# Substitutions in a minibinder against a bacterial nucleotidyltransferase domain protein

The starting design, an 80-residue minibinder, lay against a bacterial nucleotidyltransferase domain protein through two helices and a loop.

Target sequence: MIFINTYMRLKSNKEISRLIKQHITLFENFNYVYLFGSLLDVNKVPNDIDILLIYSERSDNIIHDLNFICSILEKECGLPVDFTVLSIEEERETNFLTRISSSYLKLK

Starting design: MKSYEEKKEEAKEIVREAAKKYPKIFEELAEDLIDFYFKKAKKEGKEITVEEAVKLALFSSGRGKIDKEEVEEILSEFLQ

Modelled complex:
């Protein structure tokens, strides 16, 4: 039983990326979406899915949308999903993309 | 009345302490955002409170699982 559950919960990093891409329309209110972190490291088994979201115009519903998106993706991928959410100006001023790694995958 | 620099350092200390208890917070990003918020407010001649700056930084750096109620809980814990 434990072995079957573990096997059924393990997805390849490429399979996880494909599942997130299949749900890209969930991110319609964001200008740019990036995957980063351990999901992109072929030498690691990821503990979570790191997603960077960049928006141009702040909305009161952004947090509510993220909770909904998070619940869908966690169910589909079988891993915790973590969002980092920046405005275009905030990303520019902090240079977060440069800092998080030399490796990320742009989804939109 | 606290200066921009005093408020900025207070806000940064709050996010440092919050990051010790909430691994979801990107501490370095939160501190850089606070630097940016106070720099922008000073340049524009606008006031910003410690609470406002921390709220904005936690929203952005809290990995998307922090909602309004959760931000208020964090602030209640660390602004006392």
């Amino acid at each position: 039983m434990i072995f079957i559950n573990t096997y059924m919960r393990l997805k390849s990093n490429k399979e996880i990326s494909r599942l997130i891409k299949q749900h890209i329309t969930l991110f319609e209110n964001f200008n740019y979406v990036y995957l980063f972190g351990s999901l992109l490291d072929v030498n690691k088994v990821p503990n979570d899915i790191d997603i960077l979201l960049i928006y141009s115009e702040r909305s009161d519903n952004i947090i509510h949308d993220l909770n909904f998106i998070c619940s869908i993706l966690e169910k589909e991928c079988g891993l915790p999903v973590d969002f980092t959410v920046l405005s275009i100006e905030e990303e520019r001023e902090t240079n977060f993309l440069t800092r998080i790694s030399s490796s990320y995958l742009k989804l939109k | 009345m606290k200066s921009y620099e005093e408020k900025k350092e207070e806000a940064k200390e709050i996010v440092r302490e919050a990051a010790k208890k909430y691994p979801k917070i990107f501490e370095e990003l939160a501190e850089d955002l606070i630097d940016f918020y106070f720099k922008k407010a000073k340049k524009e001649g606008k006031e910003i409170t410690v609470e406002e700056a921390v709220k904005l930084a936690l929203f952005s750096s809290g990995r998307g699982k922090i909602d309004k109620e959760e931000v208020e809980e964090i602030l209640s814990e660390f602004l006392q």

On binder helix 2, Phe26, Leu29, Leu33 and Phe36 covered a target patch including Leu86, Glu90, Thr94 and Phe96, while Asp32, Tyr37 and Lys40 added polar contacts. On helix 3, Phe59 rested against target Arg58, Ile62 and Ile63. Ser60 and the following loop formed backbone hydrogen bonds with target Val85 and Phe83.

These structures and all binding effects, however plausible, were computed rather than measured. Each design was compared with the reference, the best design up to that point. Residues belong to the binder unless assigned to the target.

(1) Isoleucine was put in place of loop residue Gly62, which grazed target Phe83. Against the reference, this design lost on predicted affinity. Ile62 made similarly little contact, and neighboring Arg63 lost its backbone hydrogen bond to target Phe83. The loop may have depended on glycine's conformational freedom.

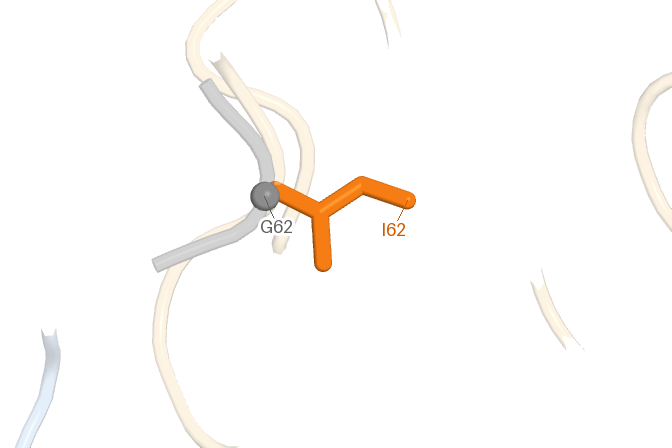
Isoleucine (orange) in place of Gly62 (gray), with no target residue (otherwise blue) close enough to be drawn. These views use one predicted model apiece and draw its polar contacts as dashes; the text follows the consensus of the predictions, so the two can differ.

(2) Glutamine replaced Asp32, which touched target Thr94 and formed a salt bridge with target Arg99. The computed outcome for binding was essentially no change. Gln32 kept the threonine contact without the bridge, suggesting that the charge was dispensable.

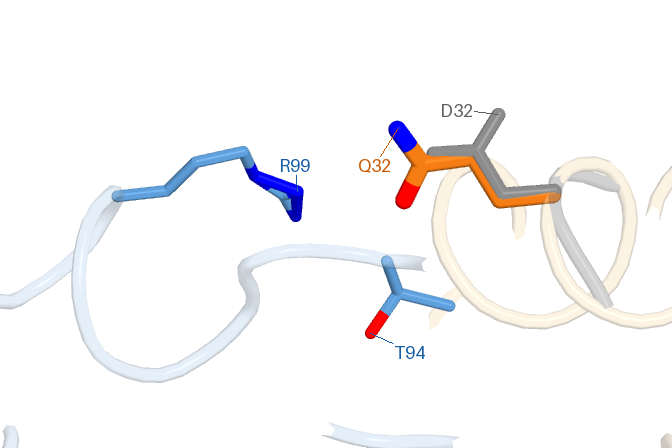
Glutamine in place of Asp32, with target Thr94 and Arg99.

(3) Serine replaced Tyr37, which lay against target Glu90 and hydrogen-bonded to it. Introducing serine lowered predicted affinity. Ser37 made no lasting target contact, probably because its hydroxyl could not reach as far.

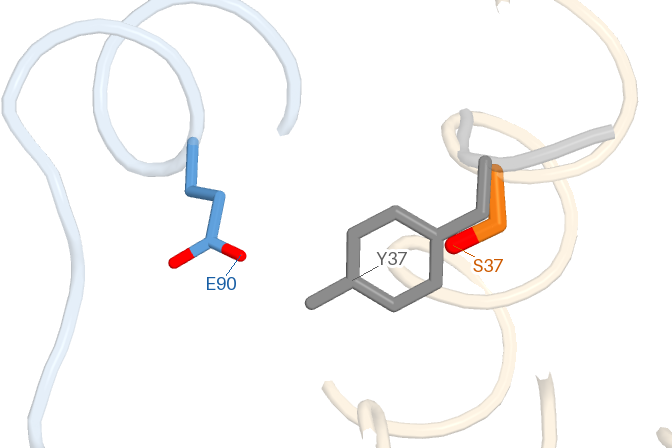
Serine in place of Tyr37, with target Glu90.

(4) Leucine replaced Phe36, whose ring rested on target Glu89, Glu90 and Glu93. Put simply, the binder was predicted to stick about as before. Leu36 retained the latter two contacts, which apparently sufficed. The loop's salt bridges to target Asp82 and Glu74 also disappeared, at no evident cost.

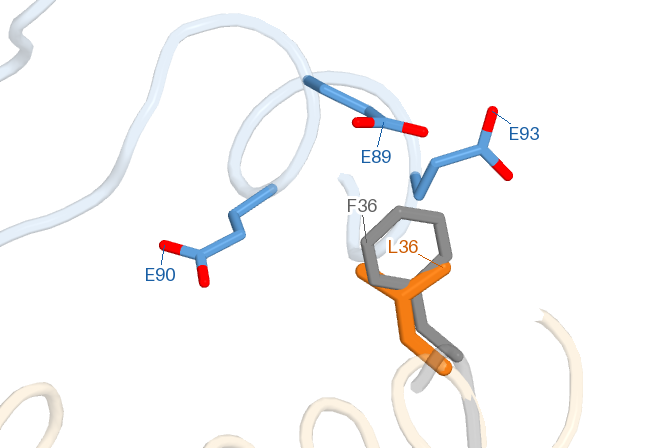
Leucine in place of Phe36, with target Glu89, Glu90 and Glu93.

(5) Histidine replaced Ser60, which hydrogen-bonded to the backbone of target Val85 through both its backbone and its hydroxyl. The effect on modelled binding was a large reduction. No reliable bound arrangement emerged; the ring probably could not fit where the backbones met.

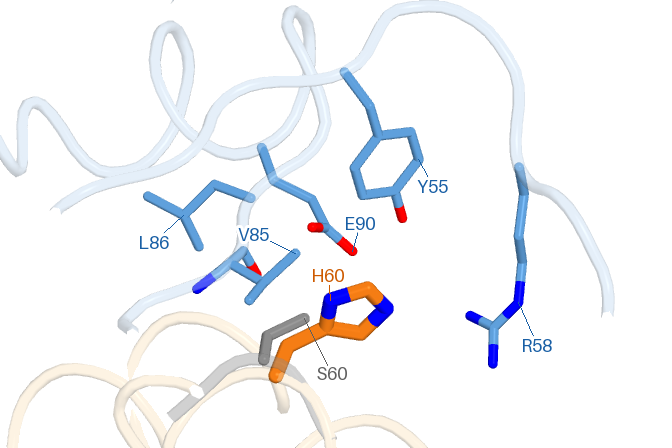
Histidine in place of Ser60, overlaid on the reference pose, with target Tyr55, Arg58, Val85, Leu86 and Glu90.

(6) Tyrosine replaced Leu29, which nestled among target Leu86, Thr94 and Phe96. The substitution was computed to be strongly unfavorable for binding. The binder could not be placed with confidence, suggesting that this largely nonpolar site did not accommodate a bigger, hydroxyl-tipped ring.

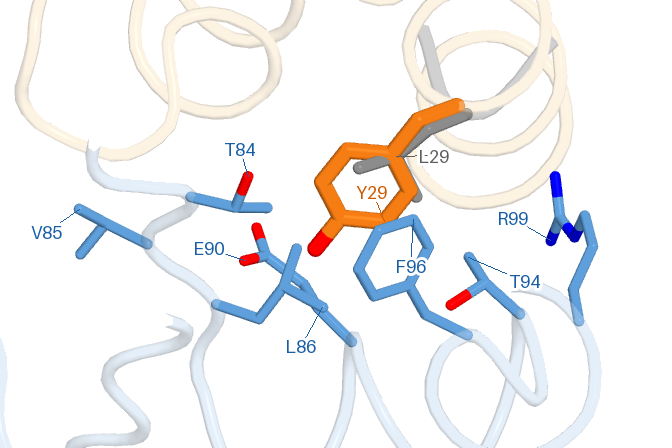
Tyrosine in place of Leu29, overlaid on the reference pose, with target residues including Leu86, Thr94 and Phe96.

(7) Alanine replaced Asp32, the partner of target Thr94 and Arg99. This design fell behind the reference on predicted affinity. Ala32 touched only the threonine, and the Ser60 hydroxyl lost its bond to target Val85. Since glutamine had been tolerated without a salt bridge, alanine probably lacked sufficient size or polarity.

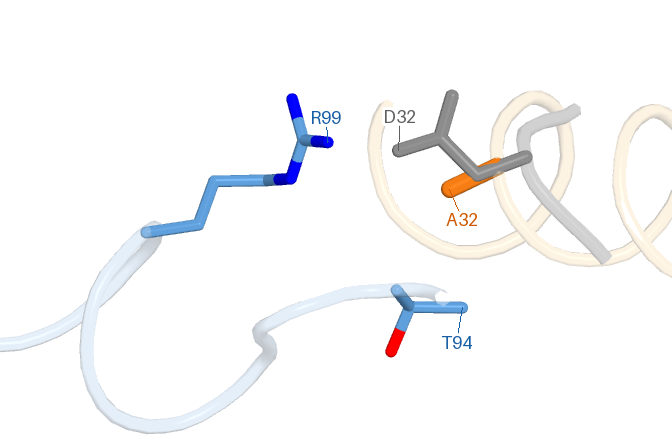
Alanine in place of Asp32, with target Thr94 and Arg99.

(8) Glutamine was put in place of Asp67, a loop residue with no persistent target contact. The expected outcome for binding was no appreciable change. Gln67 likewise stayed off the interface, which probably explained the tolerance.

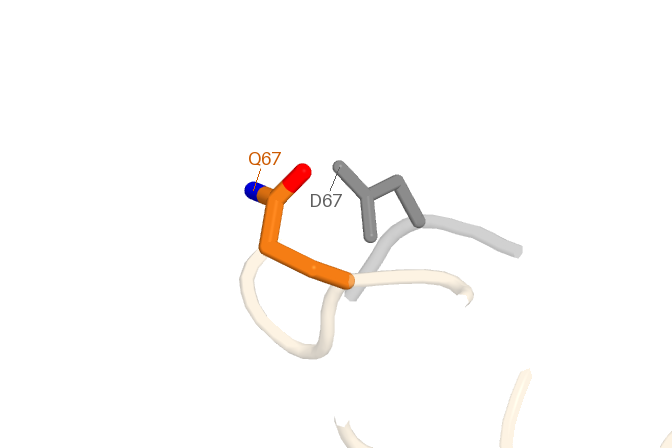
Glutamine in place of Asp67, with the reference overlaid on the new pose and no target residue near enough to draw.

(9) Arginine replaced Tyr37, the ring hydrogen-bonded to target Glu90. Introducing arginine reduced computed affinity. Arg37 formed a salt bridge with that glutamate but no longer lay against it. Together with the serine result, this suggested that tyrosine's packing mattered and that charge pairing could not replace it.

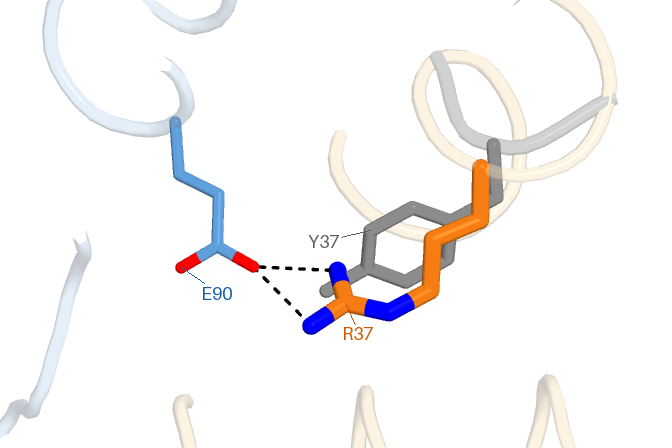
Arginine in place of Tyr37, with target Glu90.

(10) Tyrosine replaced Glu28 on helix 2, which only brushed target Arg99. The binder was predicted to stick far less tightly. Tyr28 settled against target Phe96 and Arg99, but Arg63 lost its contacts with target Asp82 and Phe83. The added bulk may have shifted the binder at the loop's expense.

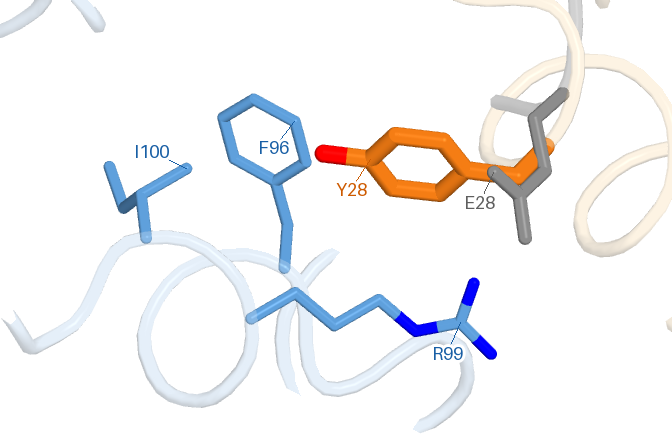
Tyrosine in place of Glu28, with target Phe96, Arg99 and Ile100.

(11) Phenylalanine replaced Asp32, which met target Thr94 and Arg99. Judged against the reference, the effect on predicted binding was a steep reduction. The design had no dependable pose. A bulky nonpolar ring seemed ill suited to a position that accepted aspartate and glutamine.

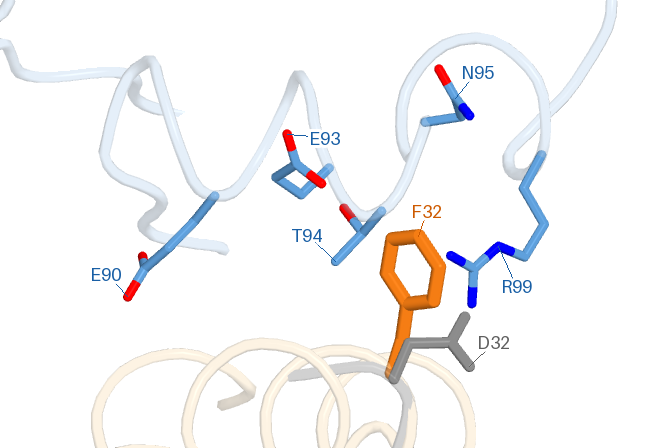
Phenylalanine in place of Asp32, overlaid on the reference pose, with target residues including Glu93, Thr94 and Arg99.

(12) Phenylalanine replaced loop residue Arg63, which formed a salt bridge with target Asp82 and a backbone hydrogen bond with target Phe83. The substitution was predicted to be strongly favorable, and this design became the reference. Phe63 kept the backbone bond and lay against target Leu66 and Phe83. Phe59 also reached that leucine, while Lys65 switched its salt bridge from target Glu74 to target Asp50. Burial of nonpolar surface probably drove the gain.

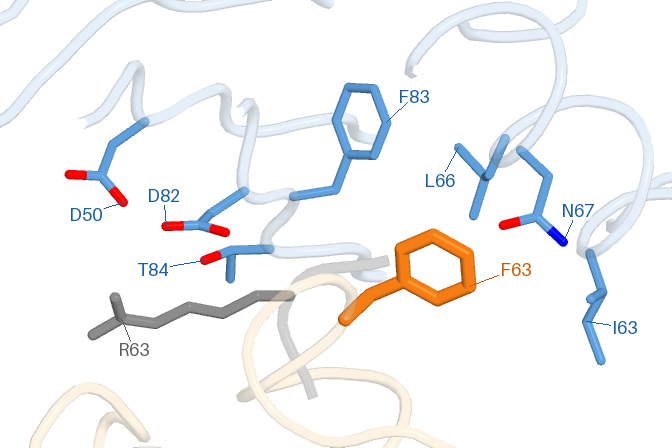
Phenylalanine in place of Arg63, with target residues including Leu66, Asp82 and Phe83.

(13) Asparagine replaced Phe59, which now covered target Ile63, Leu66 and Val85. Against the new reference, the design lost on modelled affinity. Asn59 merely skimmed target Arg58, and Ser60 and Phe63 each lost a hydrogen bond to the target backbone. The small polar amide presumably left the hydrophobic patch poorly covered.

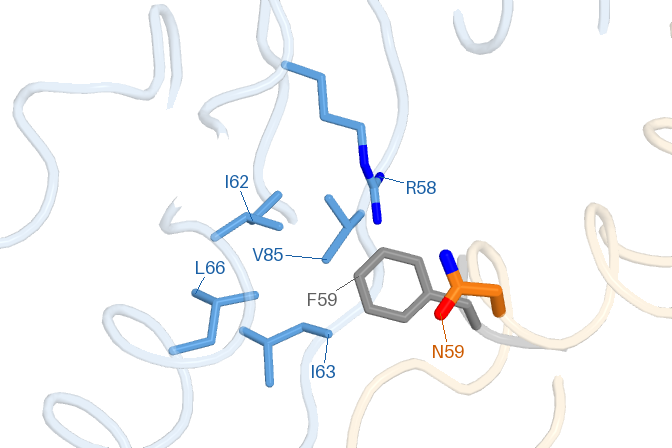
Asparagine in place of Phe59, with target Arg58, Ile62, Ile63, Leu66 and Val85.

(14) Glutamate replaced Leu56 on helix 3, which scarcely reached target Arg58. The computed outcome for binding was an improvement, and the substitution joined Phe63 in the reference. Glu56 formed a salt bridge with that arginine. This apparently outweighed the nearby like charge of target Glu90, the loss of Tyr37's packing there, and a broken bridge between Lys39 and target Glu93.

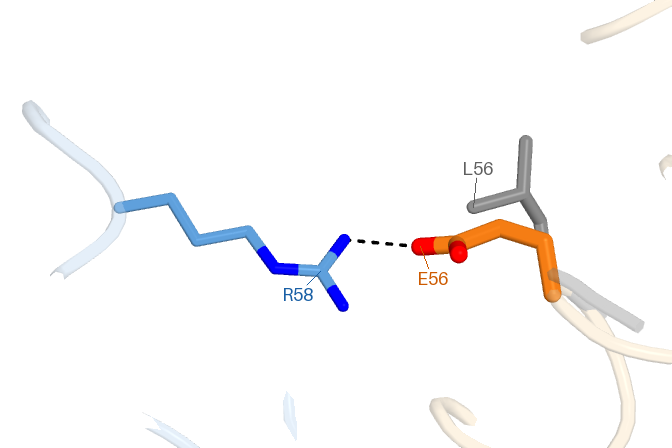
Glutamate in place of Leu56, with target Arg58.

(15) Tyrosine replaced Phe36, which still lay across target Glu89, Glu90 and Glu93. Introducing the hydroxyl left predicted affinity about the same. Tyr36 kept the latter two contacts. Lys39 regained its bridge to target Glu93 as Lys40 lost its own to target Glu89, possibly an even exchange.

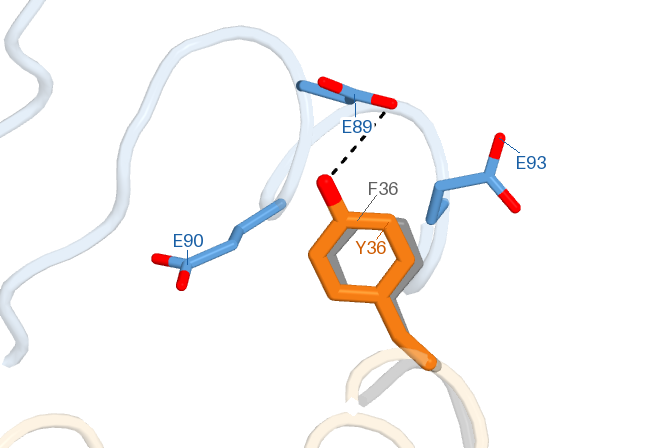
Tyrosine in place of Phe36, with target Glu89, Glu90 and Glu93.

(16) Glutamate replaced Ile25, a helix 2 residue without sustained target contact. Put simply, the binder was expected to stick less tightly. Glu25 made only glancing contact with target Phe96, and the contacts did not explain the decline.

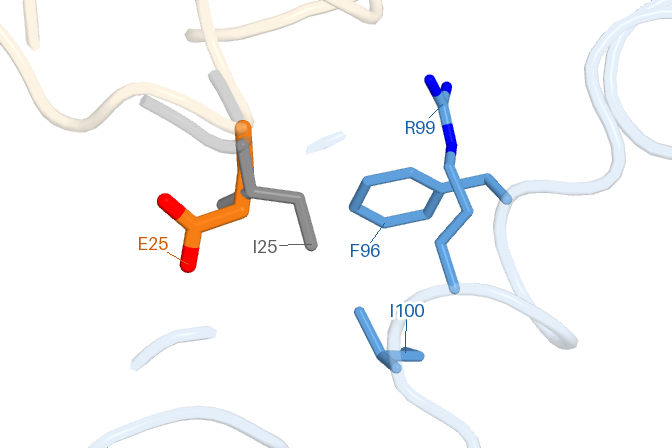
Glutamate in place of Ile25, with target Phe96, Arg99 and Ile100.

(17) Lysine was put in place of Glu10 on helix 1, which did not engage the target. The effect on computed binding was about neutral. Lys10 found no target partner either, so the charge reversal was probably too remote to matter.

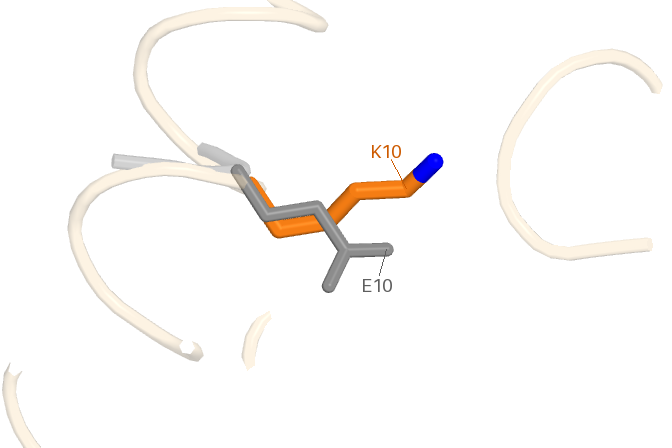
Lysine in place of Glu10, with no target residue near enough to draw.

(18) Alanine replaced Gly62, which lightly touched target Phe83. The substitution was predicted to be unfavorable for binding. Ala62 kept that marginal contact, and Lys39 gained a bridge to target Glu93, so the contacts offered no explanation. As with isoleucine, a side chain may have strained the loop.

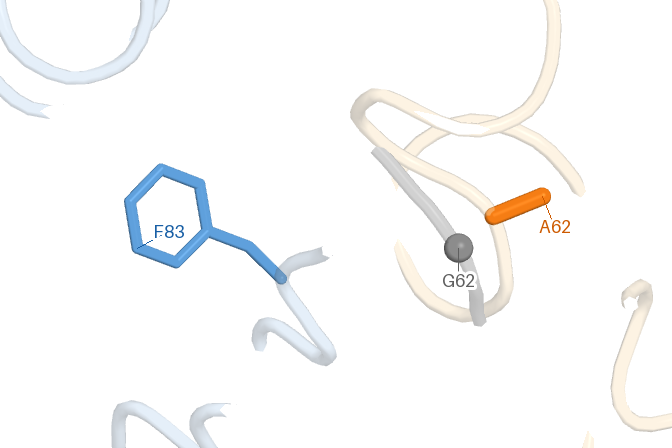
Alanine in place of Gly62, with target Phe83.

The best design carried phenylalanine in place of Arg63 and glutamate in place of Leu56. Its interface was confidently modelled, and it was predicted to bind far better than the starting design.

Final design: MKSYEEKKEEAKEIVREAAKKYPKIFEELAEDLIDFYFKKAKKEGKEITVEEAVKEALFSSGFGKIDKEEVEEILSEFLQ

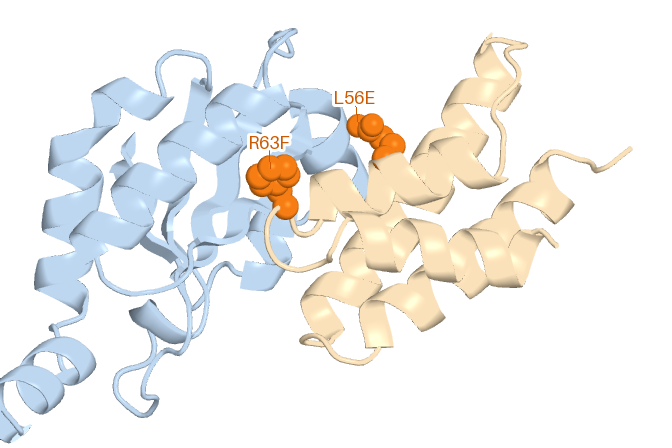
The final complex, with the target pale blue, the binder pale orange, and the Glu56 and Phe63 side chains as orange spheres.

Overall, the predictions favored hydrophobic rings at binder positions 59 and 63, over target Ile63, Leu66 and Phe83, and an acidic residue at 56, facing target Arg58. They favored a small serine at 60 for hydrogen bonding to the target backbone, and glycine at 62. On helix 2, they favored leucine at 29, a moderately sized polar residue at 32, and leucine or an aromatic ring at 36. Tyrosine was preferred at 37, although that position was varied only before Glu56 was introduced. The predictions argued against bulky rings at 28, 29, 32 and 60, alanine at 32, an acid at 25, and a small polar residue at 59.